# Design review of a minibinder against a Planktomarina DUF2849 protein

The target was a DUF2849 domain-containing protein from an uncultured Planktomarina species. Its binding site comprised one face of a helix and the neighbouring loops.

Target sequence: MSVTAISKVVTANDLRSGEVLYLRFPHSWTPELAKASVIKDNDLTIASLAFAQGQPDTVVGAYLSDVIDERDGPKASHFRERFRAAGPSNYRHGKQEL

Starting design, a 74-residue helical minibinder: SEELKRALMTNLLMATESEENRRIAKKRIKQLARKNGMSKKQLRRLLKRLAKKFKELGEEVYKMVKEFIKEVFQ

A model of the two together, with the target as the first chain:
Amino acid sequence: MSVTAISKVVTANDLRSGEVLYLRFPHSWTPELAKASVIKDNDLTIASLAFAQGQPDTVVGAYLSDVIDERDGPKASHFRERFRAAGPSNYRHGKQEL
Amino acid sequence: SEELKRALMTNLLMATESEENRRIAKKRIKQLARKNGMSKKQLRRLLKRLAKKFKELGEEVYKMVKEFIKEVFQ
Repeated sequence: MSVTAISKVVTANDLRSGEVLYLRFPHSWTPELAKASVIKDNDLTIASLAFAQGQPDTVVGAYLSDVIDERDGPKASHFRERFRAAGPSNYRHGKQEL
Repeated sequence: SEELKRALMTNLLMATESEENRRIAKKRIKQLARKNGMSKKQLRRLLKRLAKKFKELGEEVYKMVKEFIKEVFQ
């Protein structure tokens, strides 16, 4: 059994809504982690992050998130990132507003 | 240099986004080559090597990058 390889995705928050987004090439952002572009090459990872950080009119807080590259798409490798991908940034009935 | 490689790759990504960004990326790539004393032959060789890394992002992206590199040298 081989060790699970760790890969990266670029994640950020939508400037206006605050929604958690993942970079998908070419030139789109998706709220679905499973559809994000998975990046393995180190130089390409760094370039992709710089690319995302150059879009301040679209997203904020771009950073690299560790994922496991599976047949059904990338899965978060850390519990915090799993929570973020499914968490309350997708406000339908989020935190109490009373 | 690693910084040059990263800057070139960022511009290759930018070139896939829009026609305006394609023009900007072409200009910046040529400026980077001049600043770093690269011949046209050296630049073409490096860009072709870097382009292969884009295969992992999908065939559509890889094709876009290859076509853009051809335009840089036309």

The target helix contributed D43, L44, I46, A47, S48, A50 and F51, while the loops contributed F25 to H27 and S37 to D41. All structures and outcomes were computed rather than measured, with binding changes reflecting how a prediction model judged each variant's interface. Each candidate was made from the current lead, initially the starting design.

1. A7Q was predicted to bind more weakly. Neither side chain at this position in the binder's first helix touched the target consistently, so the contacts did not explain the loss.

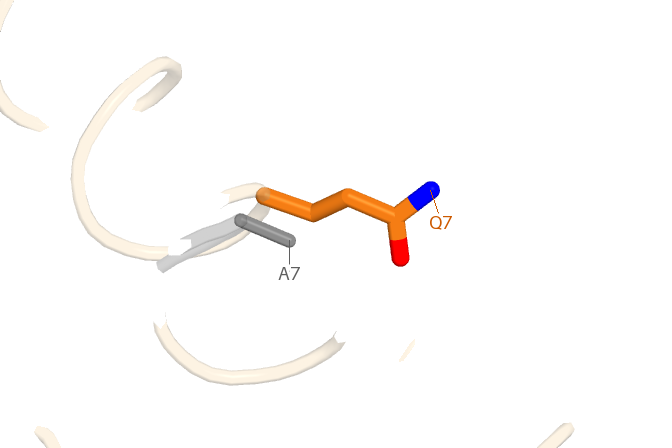
A7Q, with the old side chain gray and the new one orange; target residues, otherwise blue, are too distant to appear. Here and below, any dashes link polar atoms that lie close in one sampled model; the discussion ignores those that don't recur across predictions.

2. R6M+E56L lowered predicted affinity. Binder M6 added packing on target D43 and A47, but L56 gave up the glutamate's hydrogen bonds to the backbone of target K40 and D41. Those bonds may have outweighed both the added packing and the relief of charge repulsion with D41.

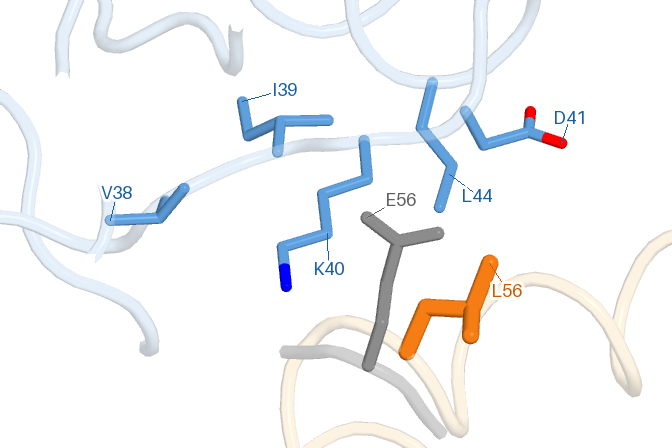
E56L beside target K40, D41 and L44.

3. K5N+V61R was predicted to bind far more weakly, and the binder could not be placed reliably. Binder K5 had only grazed target D43, whereas V61, in the fourth helix, had rested on target F25 and P26. A charge on that nonpolar patch was a plausible cause, though neither mutation was tested alone.

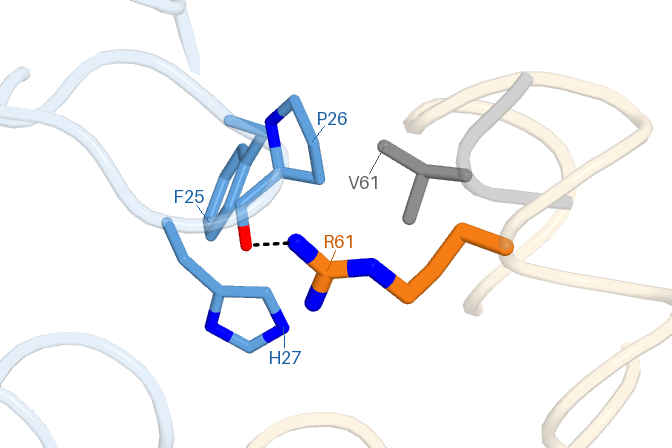
V61R beside target F25, P26 and H27.

4. With A7Q+K40R, predicted affinity was lower. Neither binder position made lasting contact before or after, and a new hydrogen bond from the backbone of binder T16 to target H27 did not account for the decline.

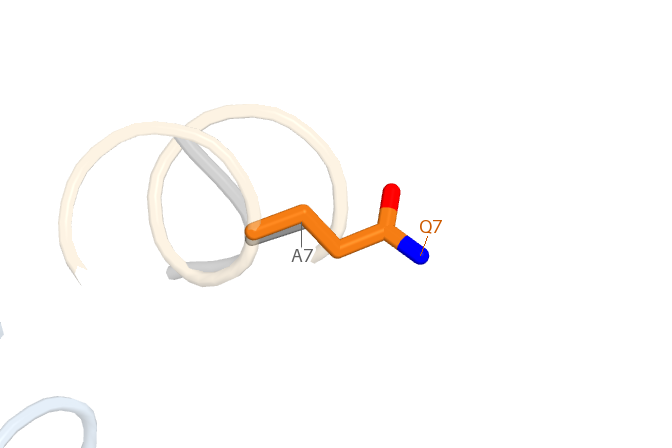
A7Q, with no target residue near enough to show.

5. E17Q left predicted affinity about the same. The glutamine kept the packing on target H27 and F51, and both it and binder T16 gained hydrogen bonds to the backbone of target P26. These brought no clear benefit, and the starting design remained the current lead.

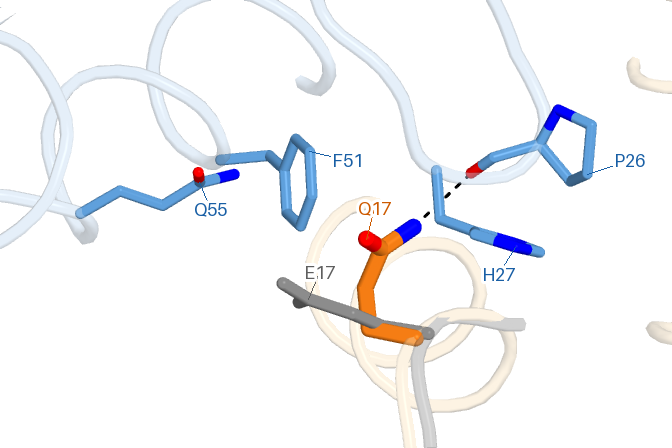
E17Q among target P26, H27, F51 and Q55.

6. R6H+L57Q was predicted to bind more tightly and became the current lead. Binder H6 stayed against target I46 while adding packing and a hydrogen bond with D43. In the third helix, binder Q57 retained the leucine's contacts with target F25 and L44 and hydrogen-bonded to the backbone of V38. Adding polar partners while preserving packing may have helped at either position, even though binder E56 lost its hold on target K40.

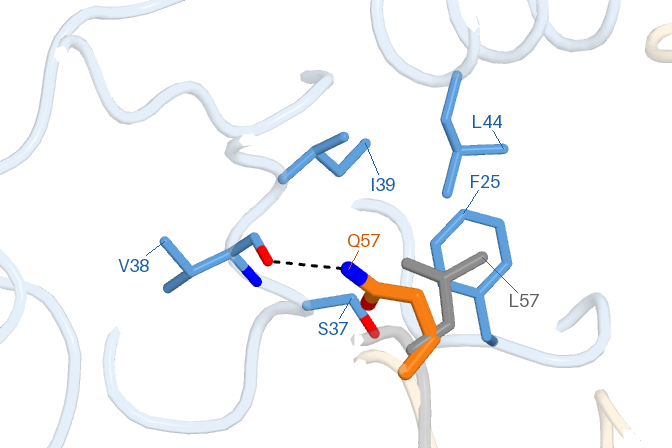
L57Q with target F25, V38 and L44.

7. H6N+V61L gave much lower predicted affinity. Binder N6 lost the hydrogen bond to target D43 and scarcely reached I46, while nearby binder T10 lost its contacts with target A47, A50 and F51. Since L61 still lay against target F25 and P26, a loosened first helix seemed the likelier cause.

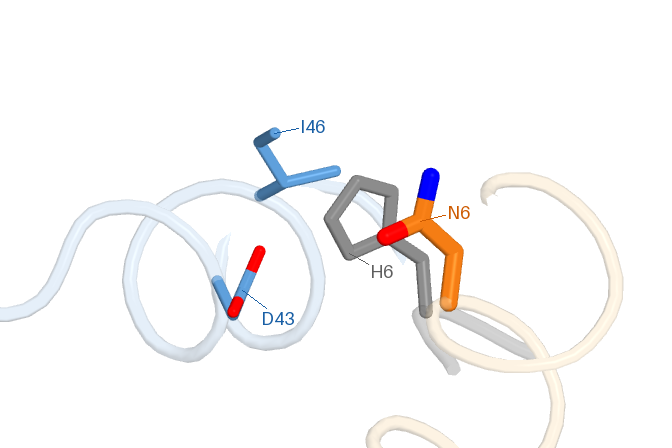
H6N beside target D43 and I46.

8. V61I made little difference to predicted affinity and was not kept. Isoleucine covered target F25 and P26 as valine had, suggesting room for a slightly larger aliphatic side chain but no reward for it.

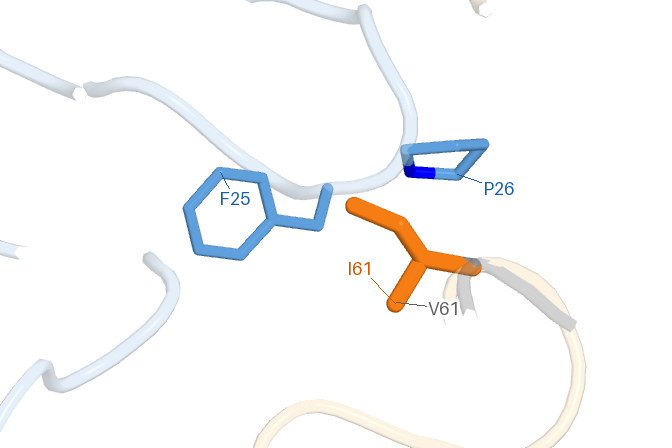
V61I beside target F25 and P26.

9. L13A+F54S was predicted to bind far more weakly, with no dependable model of the complex. Binder L13 had sat among target F25, S48 and F51, and binder F54 had covered target L44. Shrinking both probably removed too much hydrophobic surface from the centre of the interface.

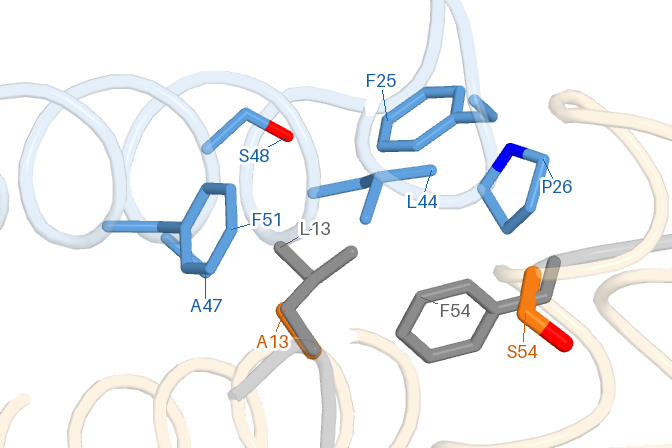
L13A+F54S overlaid on the current lead's pose, with target F25, L44, S48 and F51.

10. Predicted affinity fell with K53R+Q57M. Binder R53 preserved the salt bridges to target D41 and D43. M57 packed against target F25, I39 and L44 but lacked the amide that had bonded to the V38 backbone. That may have been costly, although binder T10, T16 and E17 also lost hydrogen bonds.

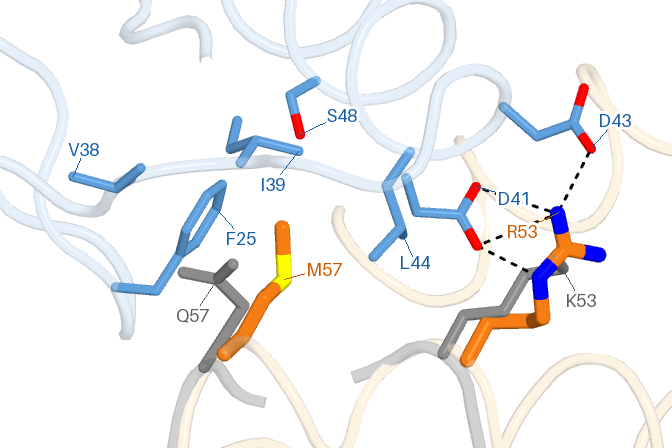
K53R+Q57M with target F25, V38, I39, D41, D43 and L44.

11. K53L+Q57W sharply lowered predicted affinity and left the binding arrangement uncertain. Leucine could not replace the lysine's salt bridges to target D41 and D43, and tryptophan may have been too bulky for the glutamine's place by target F25, V38 and L44. The two effects could not be separated.

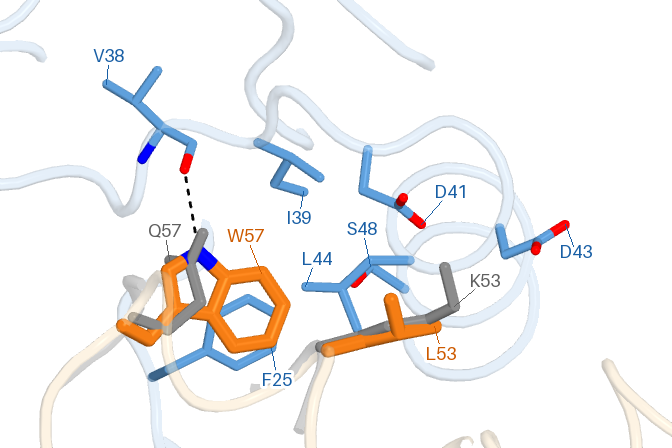
K53L+Q57W with target F25, V38, D41, D43 and L44.

12. L13W was predicted to bind much more weakly. Tryptophan kept the leucine's partners, reached target L23 and L44, and hydrogen-bonded to the backbone of P26. However, binder T10 lost target A47, A50 and F51, suggesting that the large ring made its own contacts at the expense of the fit between the helices.

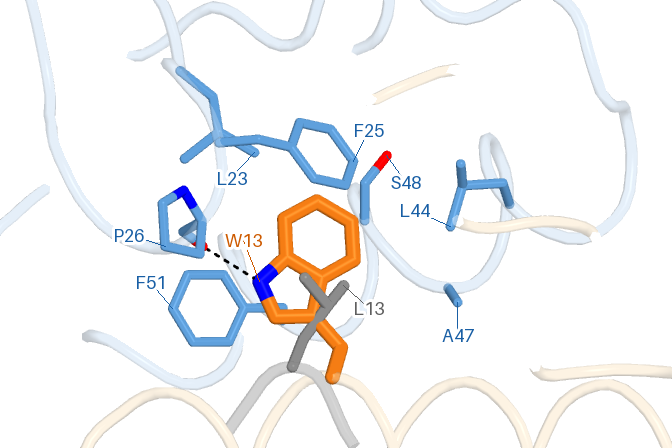
L13W among target L23, F25, P26, L44 and F51.

13. For M9R+K53R, predicted affinity was far lower, and no trustworthy placement emerged. Binder M9 had lain against target D43 and L44. Because R53 had kept its salt bridges in candidate 10, suspicion fell mainly on R9, whose charge may have been unsuited to covering that leucine despite the acid next to it.

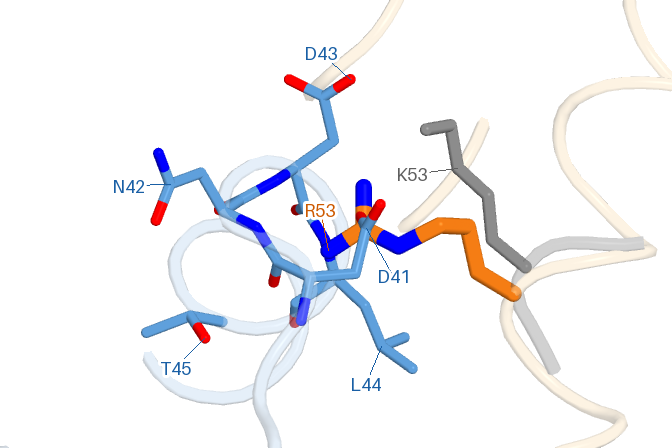
K53R overlaid on the current lead's pose, near target D41, D43 and L44.

14. L13I raised predicted affinity and was carried into the current lead. Isoleucine retained target F25, S48 and F51 and added L44 and A47. Binder M14 also reached target F51, and binder E56 regained its bond to the target K40 backbone, although a few other contacts lapsed. As the two side chains are the same size, the gain probably came from shape, with branching nearer the backbone suiting the target helix.

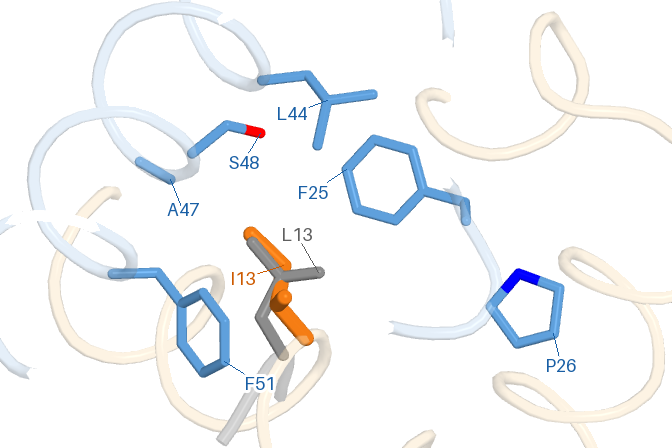
L13I among target F25, L44, A47, S48 and F51.

15. E17Q+V61L was predicted to bind more tightly, and both mutations joined the current lead. Binder Q17 added packing on target F51 and, along with binder T16, hydrogen-bonded to the target P26 backbone. L61 kept the valine's contacts with target F25 and P26. E17Q alone had been neutral in the starting design, so the gain could have reflected the leucine, the pairing or the mutations adopted since.

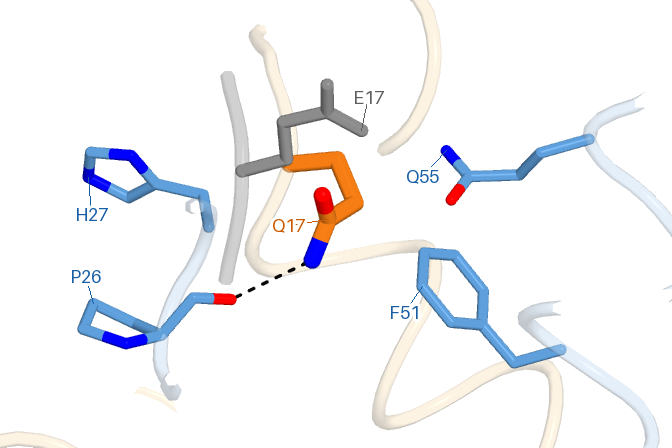
E17Q with target P26, H27, F51 and Q55.

16. I13V+K53D brought a large drop in predicted affinity, and the complex could not be modelled with confidence. Aspartate put a negative charge where lysine had paired with target D41 and D43, probably turning attraction into repulsion. The smaller valine may also have underfilled the space between target F25 and F51.

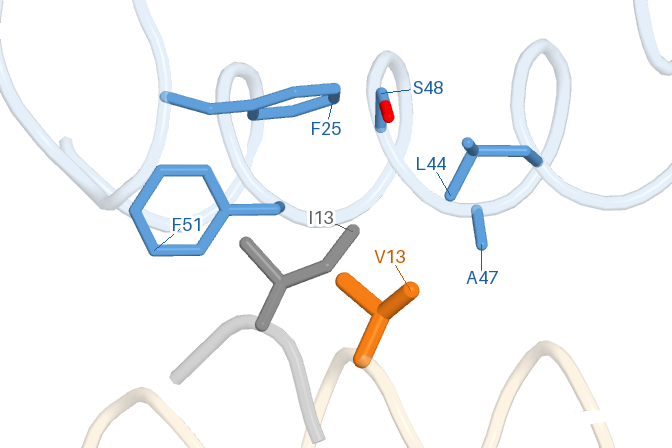
I13V among target F25, A47, S48 and F51.

17. With V65I, predicted affinity was essentially unchanged, and the current lead stood. Neither residue at this position in the binder's fourth helix made persistent contact with the target.

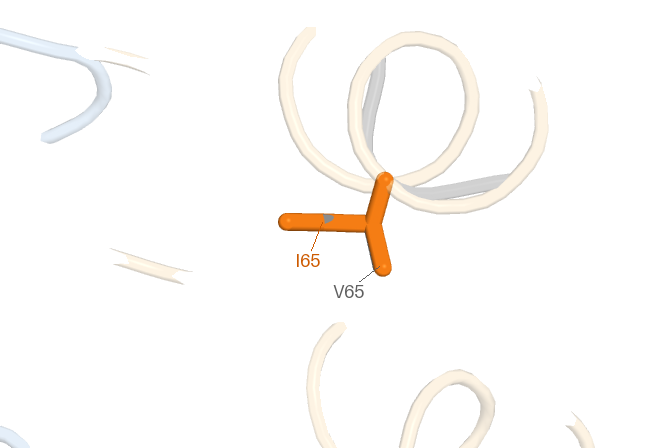
V65I, with no target residue within drawing range.

18. I13M+L61F was predicted to bind more weakly. Both new side chains kept their predecessors' partners, and M13 added target L44. Elsewhere, binder K5 and M14 lost their packing on target D43 and F51, respectively, and binder Q17 lost its bond to target P26. Either the longer methionine or the larger ring could have disturbed the fit.

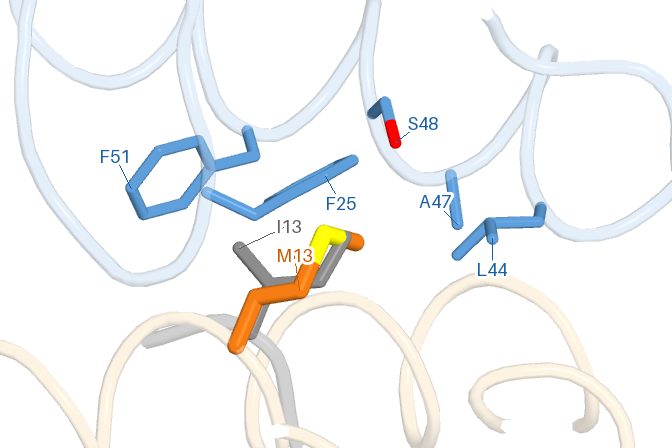
I13M among target F25, L44, A47, S48 and F51.

19. E2R+L61K left predicted affinity far lower. R2 removed a like-charge approach to target D43 but formed no stable contact. K61 still touched target F25 and P26 and hydrogen-bonded to the F25 backbone, yet the cost of partly burying its charge may have dominated. This agreed with candidate 3, though both carried a second mutation.

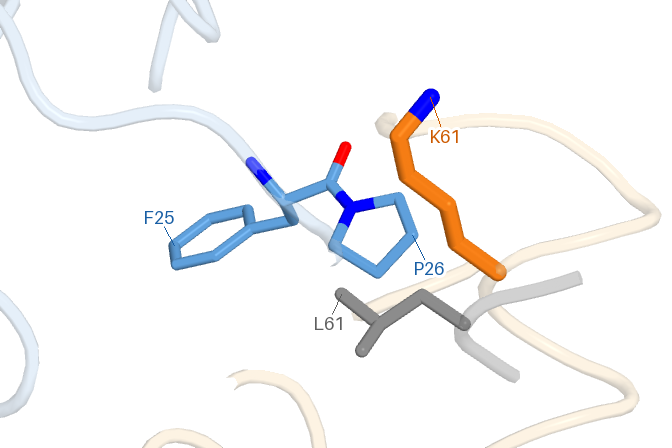
L61K beside target F25 and P26.

The best design overall was candidate 15, carrying R6H+L13I+E17Q+L57Q+V61L. It was predicted to bind far more tightly than the starting design, with a confidently modelled interface.

Final sequence: SEELKHALMTNLIMATQSEENRRIAKKRIKQLARKNGMSKKQLRRLLKRLAKKFKEQGEELYKMVKEFIKEVFQ

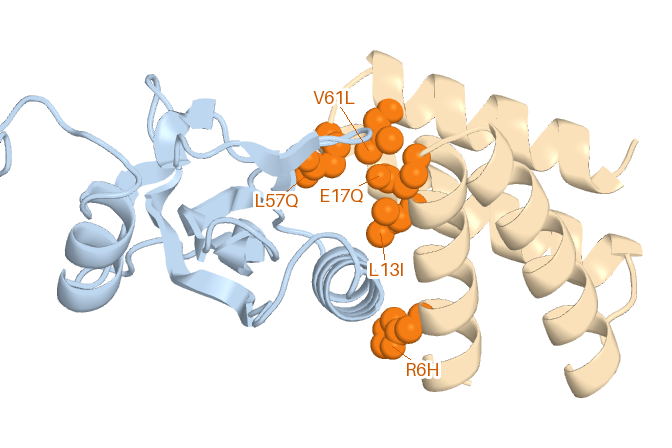
The final complex, with the target pale blue, the binder pale orange and side chains that differ from the start as orange spheres.

The predictions favored a closely fitted hydrophobic centre. The clearest preference was for isoleucine at binder position 13, between target F25 and F51, flanked by binder M9 and F54 on target L44 and binder T10 and M14 on target F51. Position 61 suited an aliphatic residue (valine, isoleucine or the final leucine) against target F25 and P26.

Around that centre, the favored designs offered specific polar partners: histidine at 6 for target D43, lysine at 53 for target D41 and D43, and glutamine at 17, glutamate at 56 and glutamine at 57 for the backbone of the target's loops. The predictions argued against tryptophan at 13 and, for unexplained reasons, glutamine at 7. Less certainly, because the mutations came in pairs, they also disfavored shrinking 13 or 54, placing a positive charge at 9 or 61, and removing or reversing the charge at 53.